# Reshaping a nanobody against a VRR-NUC domain-containing protein

The starting design is a 117-residue nanobody that meets its target, a VRR-NUC domain-containing protein, with all three CDR loops and part of its framework.

Target: MKDKTDVKEKVNLKEKAVENKIKKWLKDKGYWFFKVHGSIFQPAGIPDILACVNGKFVAIEVKRTKGGVVSPLQKAQIQKIKENGGIAGVASTMDEFLEILKEGKLL

Starting design: QVQLQESGGGLVQPGGSLRLSCAASGSISSITFRGWYRQAPGKQREPVAISLLPGLELYAEPVKGRFTISRDNAQNKVYLQMNSLKPEDTAVYYCWLVGLATSRESWGQGTQVTVSS

Modelled complex:
């Protein structure tokens, strides 16, 4: 019980820390962003951080670890966003987030 | 700069319907985020419905299945169809969008919706 709780709390803190770094970067650059919270019903698989960067829709799902499970619905929504001219991906680190933007030619 | 003007609010009985309309002046691209927020007395302003892309809409949990957001890019309008209204939906409703190139929010002045017997 205690060990499971400690591990879950550390995982949550790491994911939140990466999320906070992404939000800070967006804020410091003056980009609008929206963090989807539990009070918002969303289509299944929508990434949690939504932003507008240089006129493009950017959507980032933050995962605790590299290779974290990306559900089929998450993959489908990421692909739909890309097909509509947006930039989307999964990031477990700030560097992975920046690489997604670089590949989308936003860096 | 984009100016937003809401219309369509009013008094309606529980179970009734209203359609809010928001007219935008200025240039709007198809890639902007558009939506509706609401604020009840003594409460914080909260998102109600957000259109990210055509076919990609987010709704607040209390309004899912009852409200529908839609766009008309040709007329620079966004709509909120509100069905099966409840007293809990009573609030000032604000039109909202994020400008394409500036990443800046624009807000309307709000329209009152009152759901009461």
């Amino acid at each position: 019980m205690k060990d499971k709780t400690d591990v879950k709390e550390k995982v949550n803190l790491k994911e939140k820390a990466v999320e906070n770094k992404i939000k800070k970067w967006l804020k410091d650059k003056g980009y609008w962003f929206f963090k989807v919270h539990g009070s918002i019903f969303q289509p299944a698989g929508i990434p949690d951080i939504l932003a507008c960067v240089n006129g493009k829709f950017v959507a980032i799902e933050v995962k605790r670890t590299k290779g974290g499970v990306v559900s089929p619905l998450q993959k489908a929504q990421i692909q739909k966003i890309k097909e509509n001219g947006g930039i989307a991906g999964v990031a477990s680190t700030m560097d992975e987030f920046l690489e997604i933007l670089k590949e989308g030619k936003l860096l | 700069q984009v100016q937003l003007q809401e219309s369509g609010g009013g008094l309606v009985q529980p179970g009734g319907s209203l359609r809010l309309s928001c007219a935008a002046s200025g240039s709007i691209s198809s890639i902007t985020f558009r939506g509706w927020y609401r604020q009840a007395p003594g409460k914080q302003r909260e998102p109600v419905a957000i259109s990210l892309l055509p076919g990609l809409e987010l709704y607040a949990e209390p309004v899912k299945g009852r409200f529908t957001i839609s766009r008309d890019n040709a007329q620079n309008k966004v709509y909120l169809q509100m069905n099966s209204l409840k007293p809990e939906d009573t609030a000032v409703y604000y039109c909202w969008l994020v400008g394409l190139a500036t990443s800046r929010e624009s807000w309307g002045q709000g329209t009152q919706v009152t759901v009461s017997s």

The binder's Phe33 (CDR1) and Trp96, Val98 and Glu105 (CDR3) gather around target Trp32, while leucines in CDR2 cover target Ile46, Leu50 and Phe57. Numbering is sequential along each chain and follows no antibody scheme. All structures and binding effects here are computed, not measured, and may be mistaken.

## p.Leu53Ile + p.Val98Arg + p.Gly99Asn

In this binder, p.Leu53Ile + p.Val98Arg + p.Gly99Asn reduces predicted binding. Ile53 in CDR2 adds contact with target Ile81, but in CDR3, Trp96 loses target Trp32 and Leu100 loses target Gly55. A disturbed CDR3 may outweigh the gain, though no single change can be blamed.

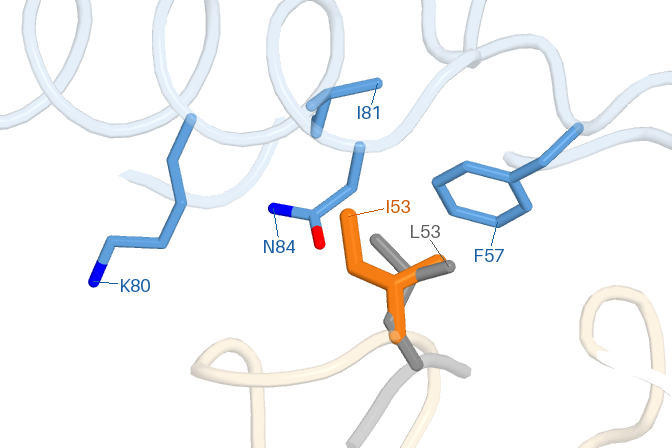
p.Leu53Ile, with the old side chain gray, the new one orange, and target Phe57, Lys80, Ile81 and Asn84 blue. Throughout, dashed lines are the polar contacts of just the one model drawn; some don't hold up in repeat predictions, and the text doesn't count them.

## p.Phe33Met

According to the prediction, the p.Phe33Met variant binds about as well as the template, the best design so far. Methionine keeps target Trp32 and Phe57 while losing Cys52, so a flexible hydrophobic chain seems able to replace the ring. The starting design remains the template.

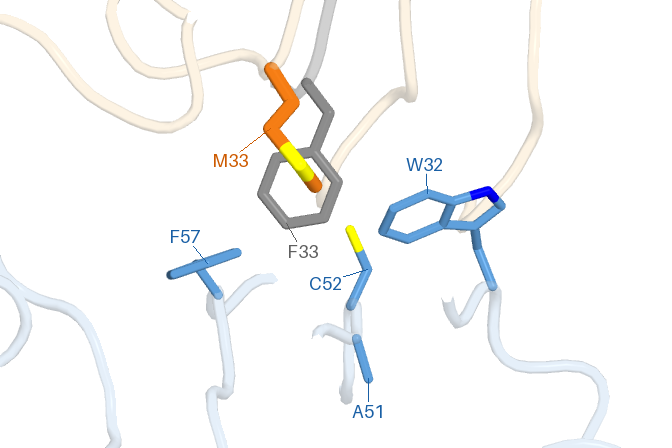
p.Phe33Met beside target Trp32, Cys52 and Phe57.

## p.Leu56Tyr

Following p.Leu56Tyr, the modelled complex is more stable. At this CDR2 position, leucine rests against target Ile46. Tyrosine instead lies against target Phe57, Lys80 and Ile81 and hydrogen-bonds to Gln77. A broad ring with a polar tip plausibly suits a helix offering both nonpolar surface and an amide. This design becomes the template.

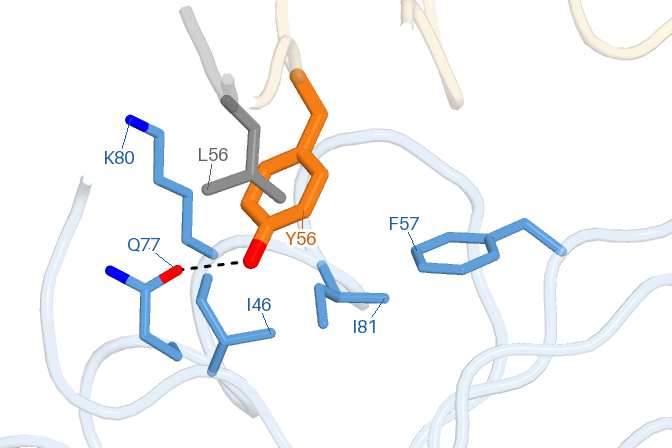
p.Leu56Tyr with target Ile46, Phe57, Gln77, Lys80 and Ile81.

## p.Ser103Ala

As a result of p.Ser103Ala, predicted affinity decreases. Ser103 in CDR3 hydrogen-bonds to the backbone of target Asn54 and Gly55, and pairs its own backbone with that of target Trp32. Alanine stays close but makes none of these bonds, suggesting that the hydroxyl anchors the loop.

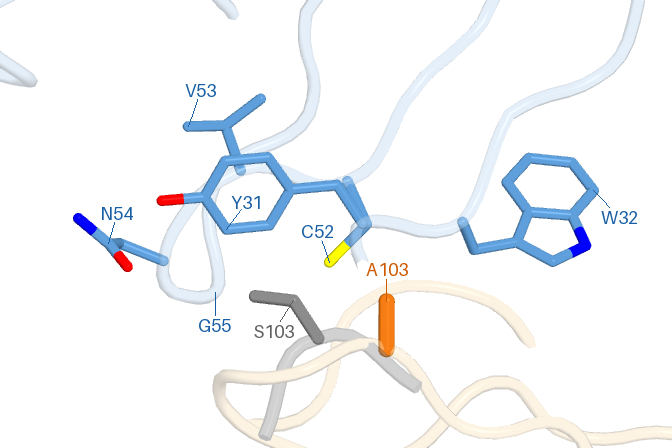
p.Ser103Ala among target Tyr31, Trp32, Asn54 and Gly55.

## p.Tyr56Arg

In this binder, p.Tyr56Arg sharply reduces predicted binding, and no reliable bound arrangement emerges. Arginine removes the ring and would bring positive charge near target Lys80, either of which could be costly.

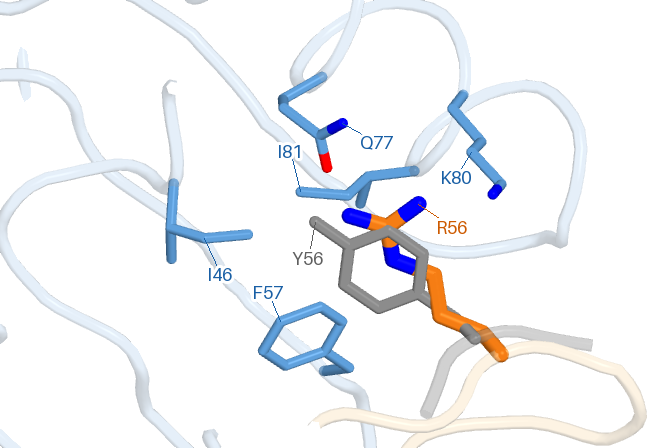
p.Tyr56Arg laid onto the template's pose, near target Gln77, Lys80 and Ile81.

## p.Ser103Glu

The p.Ser103Glu variant is predicted to bind far worse than the template. Its placement is uncertain, but a longer, charged side chain probably cannot fit where serine tucks against the backbone of target Asn54 and Gly55.

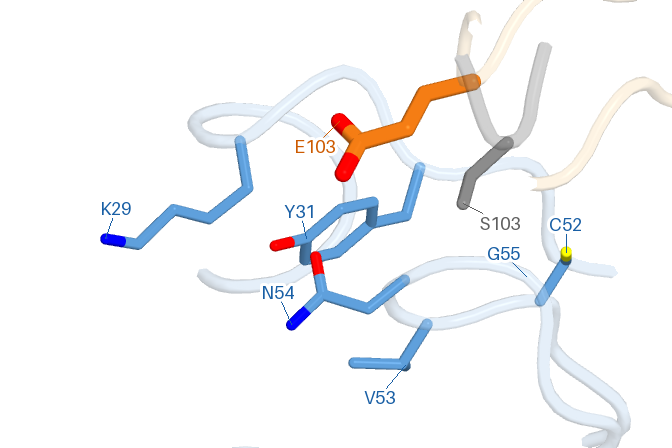
p.Ser103Glu laid onto the template's pose, near target Tyr31, Asn54 and Gly55.

## p.Tyr56Gln

Following p.Tyr56Gln, the complex is expected to be much less stable, and its geometry is unresolved. Glutamine can form hydrogen bonds but lacks tyrosine's broad face against target Phe57 and Ile81. Since it is neutral, the missing ring is a likelier shared explanation for this design and the arginine one than charge.

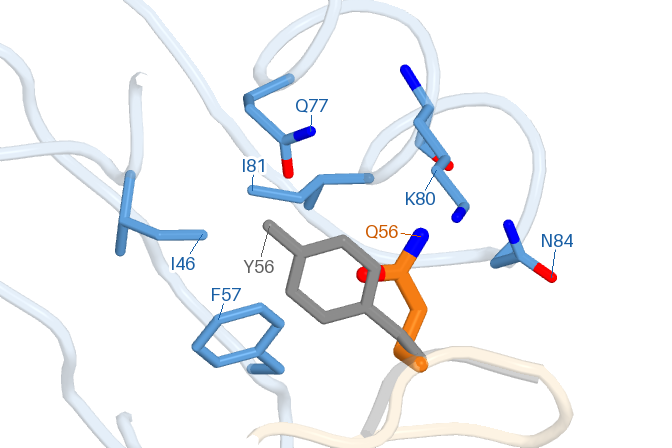
p.Tyr56Gln overlaid on the template's pose, with target Phe57, Gln77 and Ile81.

## p.Thr32Asn

With p.Thr32Asn, computed affinity roughly holds. Neither residue at this CDR1 position touches the target consistently in this comparison, which fits the neutral result. The template keeps threonine.

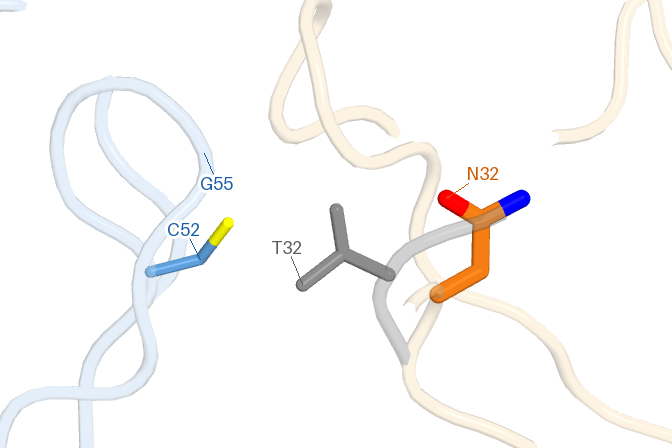
p.Thr32Asn with target Cys52 and Gly55.

## p.Leu58Ala

In this binder, p.Leu58Ala greatly reduces predicted binding. Leu58 in CDR2 sits against target Phe41 and Ile46, and without it the binder cannot be placed reliably. A methyl group is probably too short to bridge these hydrophobic loop residues.

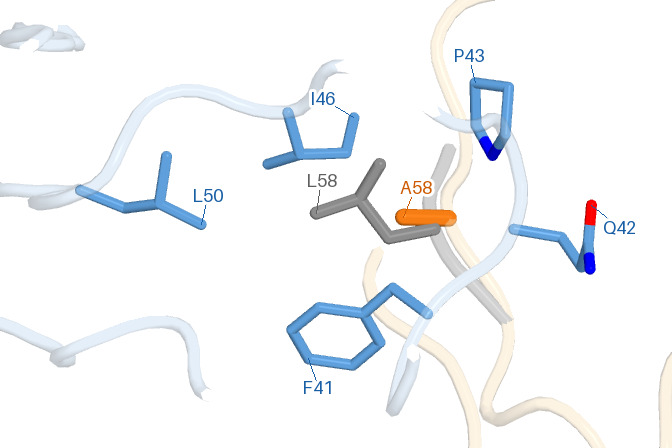
p.Leu58Ala overlaid on the template's pose, with target Phe41, Gln42 and Ile46.

## p.Phe33Tyr

According to the prediction, the p.Phe33Tyr variant binds far worse than the template, with no dependable position on the target. Phe33 nestles among target Trp32, Ala51, Cys52 and Phe57. This largely nonpolar pocket may offer an added hydroxyl neither room nor a hydrogen-bond partner.

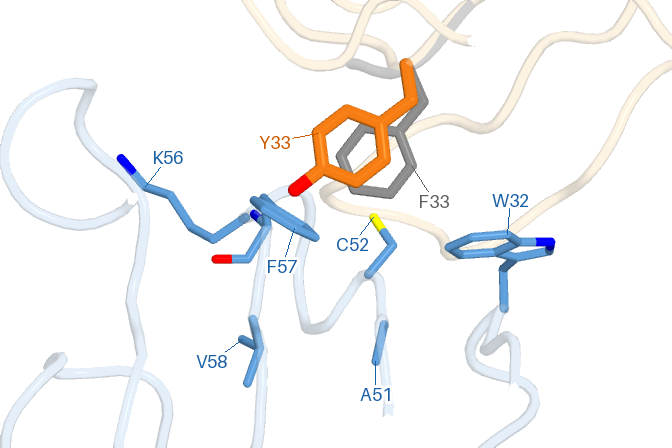
p.Phe33Tyr laid onto the template's pose, among target Trp32, Ala51, Cys52 and Phe57.

## p.Pro54Ile + p.Gly55Pro + p.Leu100Ile

Following p.Pro54Ile + p.Gly55Pro + p.Leu100Ile, the modelled complex is far less stable and has no trustworthy geometry. In the template, binder Pro54 and Gly55 only graze target Asn84, while binder Leu100 leans on target Gly55. Moving a rigid proline into glycine's place could distort CDR2 beside Tyr56, but the three effects cannot be separated.

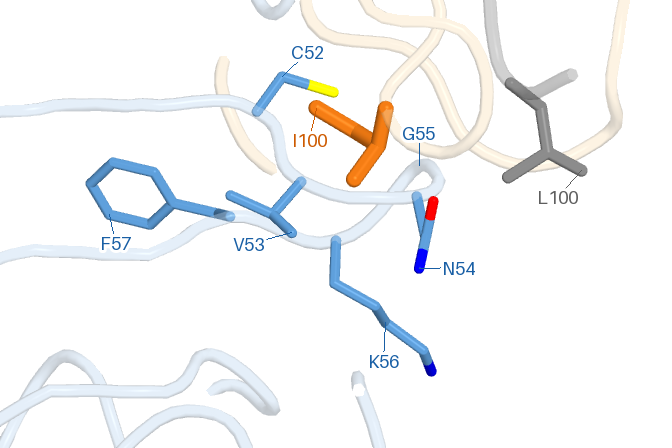
p.Leu100Ile laid onto the template's pose, near target Asn54, Gly55 and Lys56.

## p.Leu100Ala

As a result of p.Leu100Ala, predicted affinity increases. Where leucine in CDR3 presses on target Gly55, alanine only brushes it and neighbouring Asn54. Binder Tyr56 gains packing against target Gln77, while binder Glu105 loses its hydrogen bond to target Trp32. These contacts do not clearly explain the gain, though less bulk may help the binder settle. The template now carries Tyr56 and Ala100.

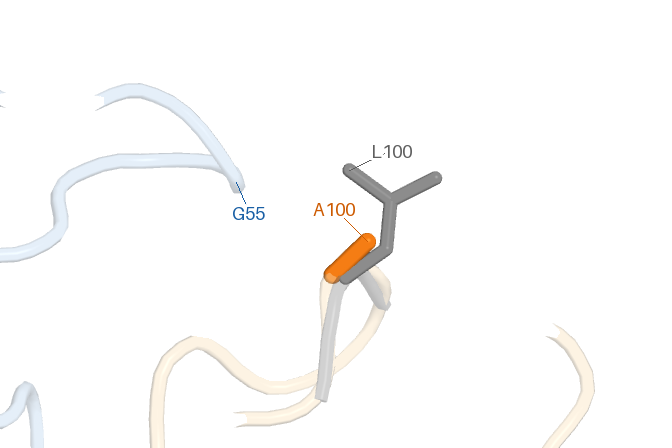
p.Leu100Ala beside target Gly55.

## p.Glu105Ile

In this binder, p.Glu105Ile reduces predicted binding. Both CDR3 side chains lie against target Trp32, and binder Ile50 even gains contact with target Phe41, so the contacts leave the decline unexplained.

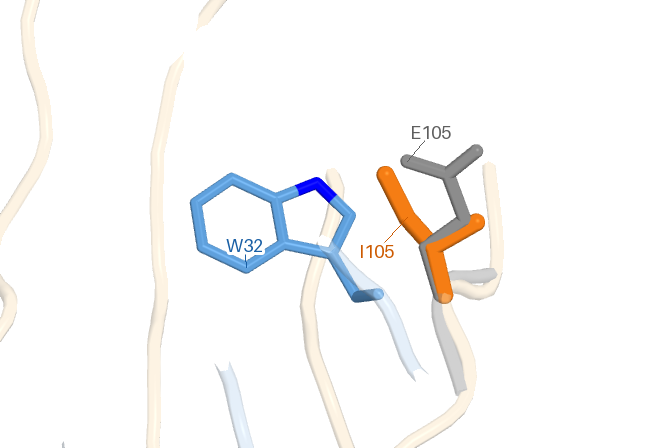
p.Glu105Ile beside target Trp32.

## p.Ser103Leu

The p.Ser103Leu variant is predicted to bind worse than the template. Leucine touches target Gly30 but gives up serine's packing against target Tyr31 and Cys52, along with its hydrogen bonds. Together with alanine and glutamate, this suggests a site that needs both small size and a hydroxyl.

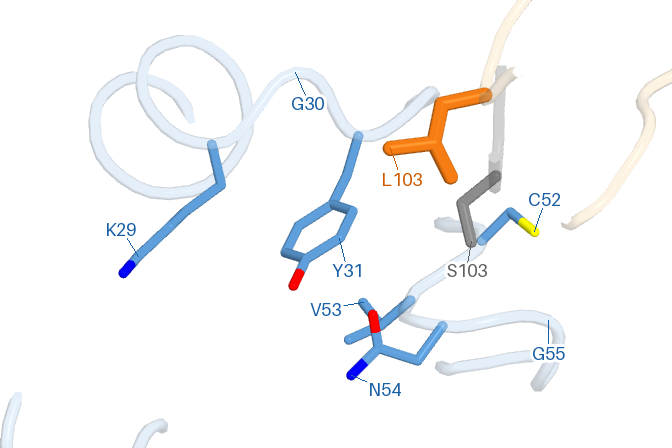
p.Ser103Leu with target Gly30, Tyr31, Cys52, Asn54 and Gly55.

## p.Ile31Glu + p.Tyr59Arg + p.Glu105Ile

Following p.Ile31Glu + p.Tyr59Arg + p.Glu105Ile, the computed complex is much less stable. In CDR1, Glu31 forms a new salt bridge with target Lys56, but neighbouring Thr32 loses a hydrogen bond that the current template makes to the backbone of target Gly55. Arg59 in CDR2 preserves a backbone bond with target Gln42, and binder Ile105 still meets target Trp32. A new salt bridge does not guarantee a better design.

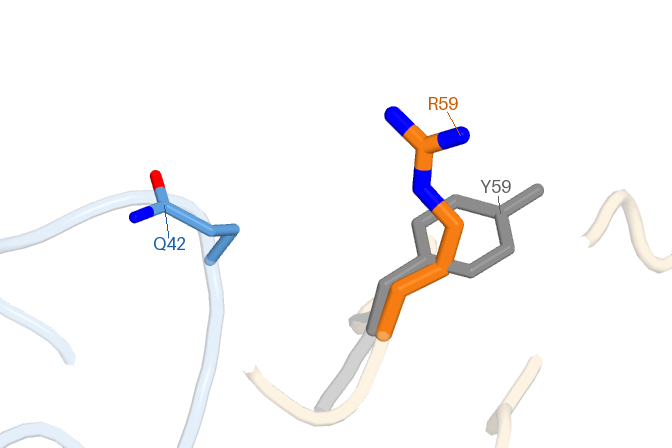
p.Tyr59Arg beside target Gln42.

## p.Phe33Pro + p.Tyr59Arg + p.Glu105Ile

As a result of p.Phe33Pro + p.Tyr59Arg + p.Glu105Ile, predicted affinity increases, and all three changes are kept. Pro33 retains target Trp32, Cys52 and Phe57 but loses Ala51, while binder Arg59 and Ile105 keep their predecessors' contacts. Binder Ile50 and Leu52 gain target Phe41 and Leu50, respectively. Binder Tyr56 loses target Phe57, and binder Thr32 again loses its hydrogen bond, so that loss alone is unlikely to explain the previous result.

Compact proline may let CDR2 seat differently. However, this design differs from the previous one at both positions 31 and 33, so the credit belongs to the combination.

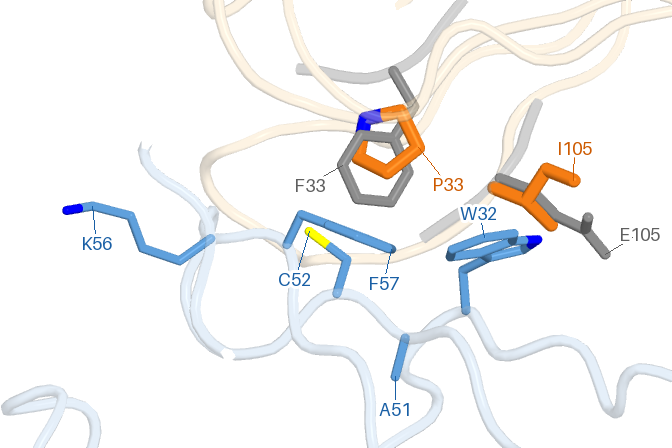
p.Phe33Pro + p.Glu105Ile with target Trp32, Cys52 and Phe57.

## The final design

The best design is p.Phe33Pro + p.Leu56Tyr + p.Tyr59Arg + p.Leu100Ala + p.Glu105Ile. It is predicted to bind far better than the start, with a confidently modelled interface.

Final sequence: QVQLQESGGGLVQPGGSLRLSCAASGSISSITPRGWYRQAPGKQREPVAISLLPGYELRAEPVKGRFTISRDNAQNKVYLQMNSLKPEDTAVYYCWLVGAATSRISWGQGTQVTVSS

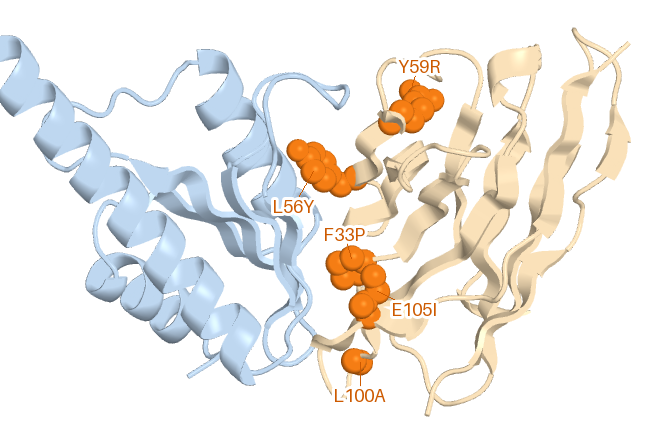
The final complex, with the target pale blue, the binder pale orange and the changed side chains as orange spheres.

## What this target wants

The predictions favor hydrophobic cover for target Trp32 and Phe57, supplied by binder Pro33, Leu52, Leu53, Trp96 and Val98. In CDR2, they favor tyrosine at 56, against the target helix bearing Gln77, Lys80 and Ile81, and leucine's bulk at 58, against target Phe41 and Ile46. In CDR3, they favor serine at 103 for bonding to the target backbone, and alanine over leucine at 100.

Binder position 33 appears to need a nonpolar side chain: phenylalanine, methionine or, alongside Arg59 and Ile105, proline. The predictions argue against tyrosine there, arginine or glutamine at 56, alanine at 58, and alanine, leucine or glutamate at 103. Context matters too: p.Glu105Ile lowers predicted binding alone, yet belongs to the best combination.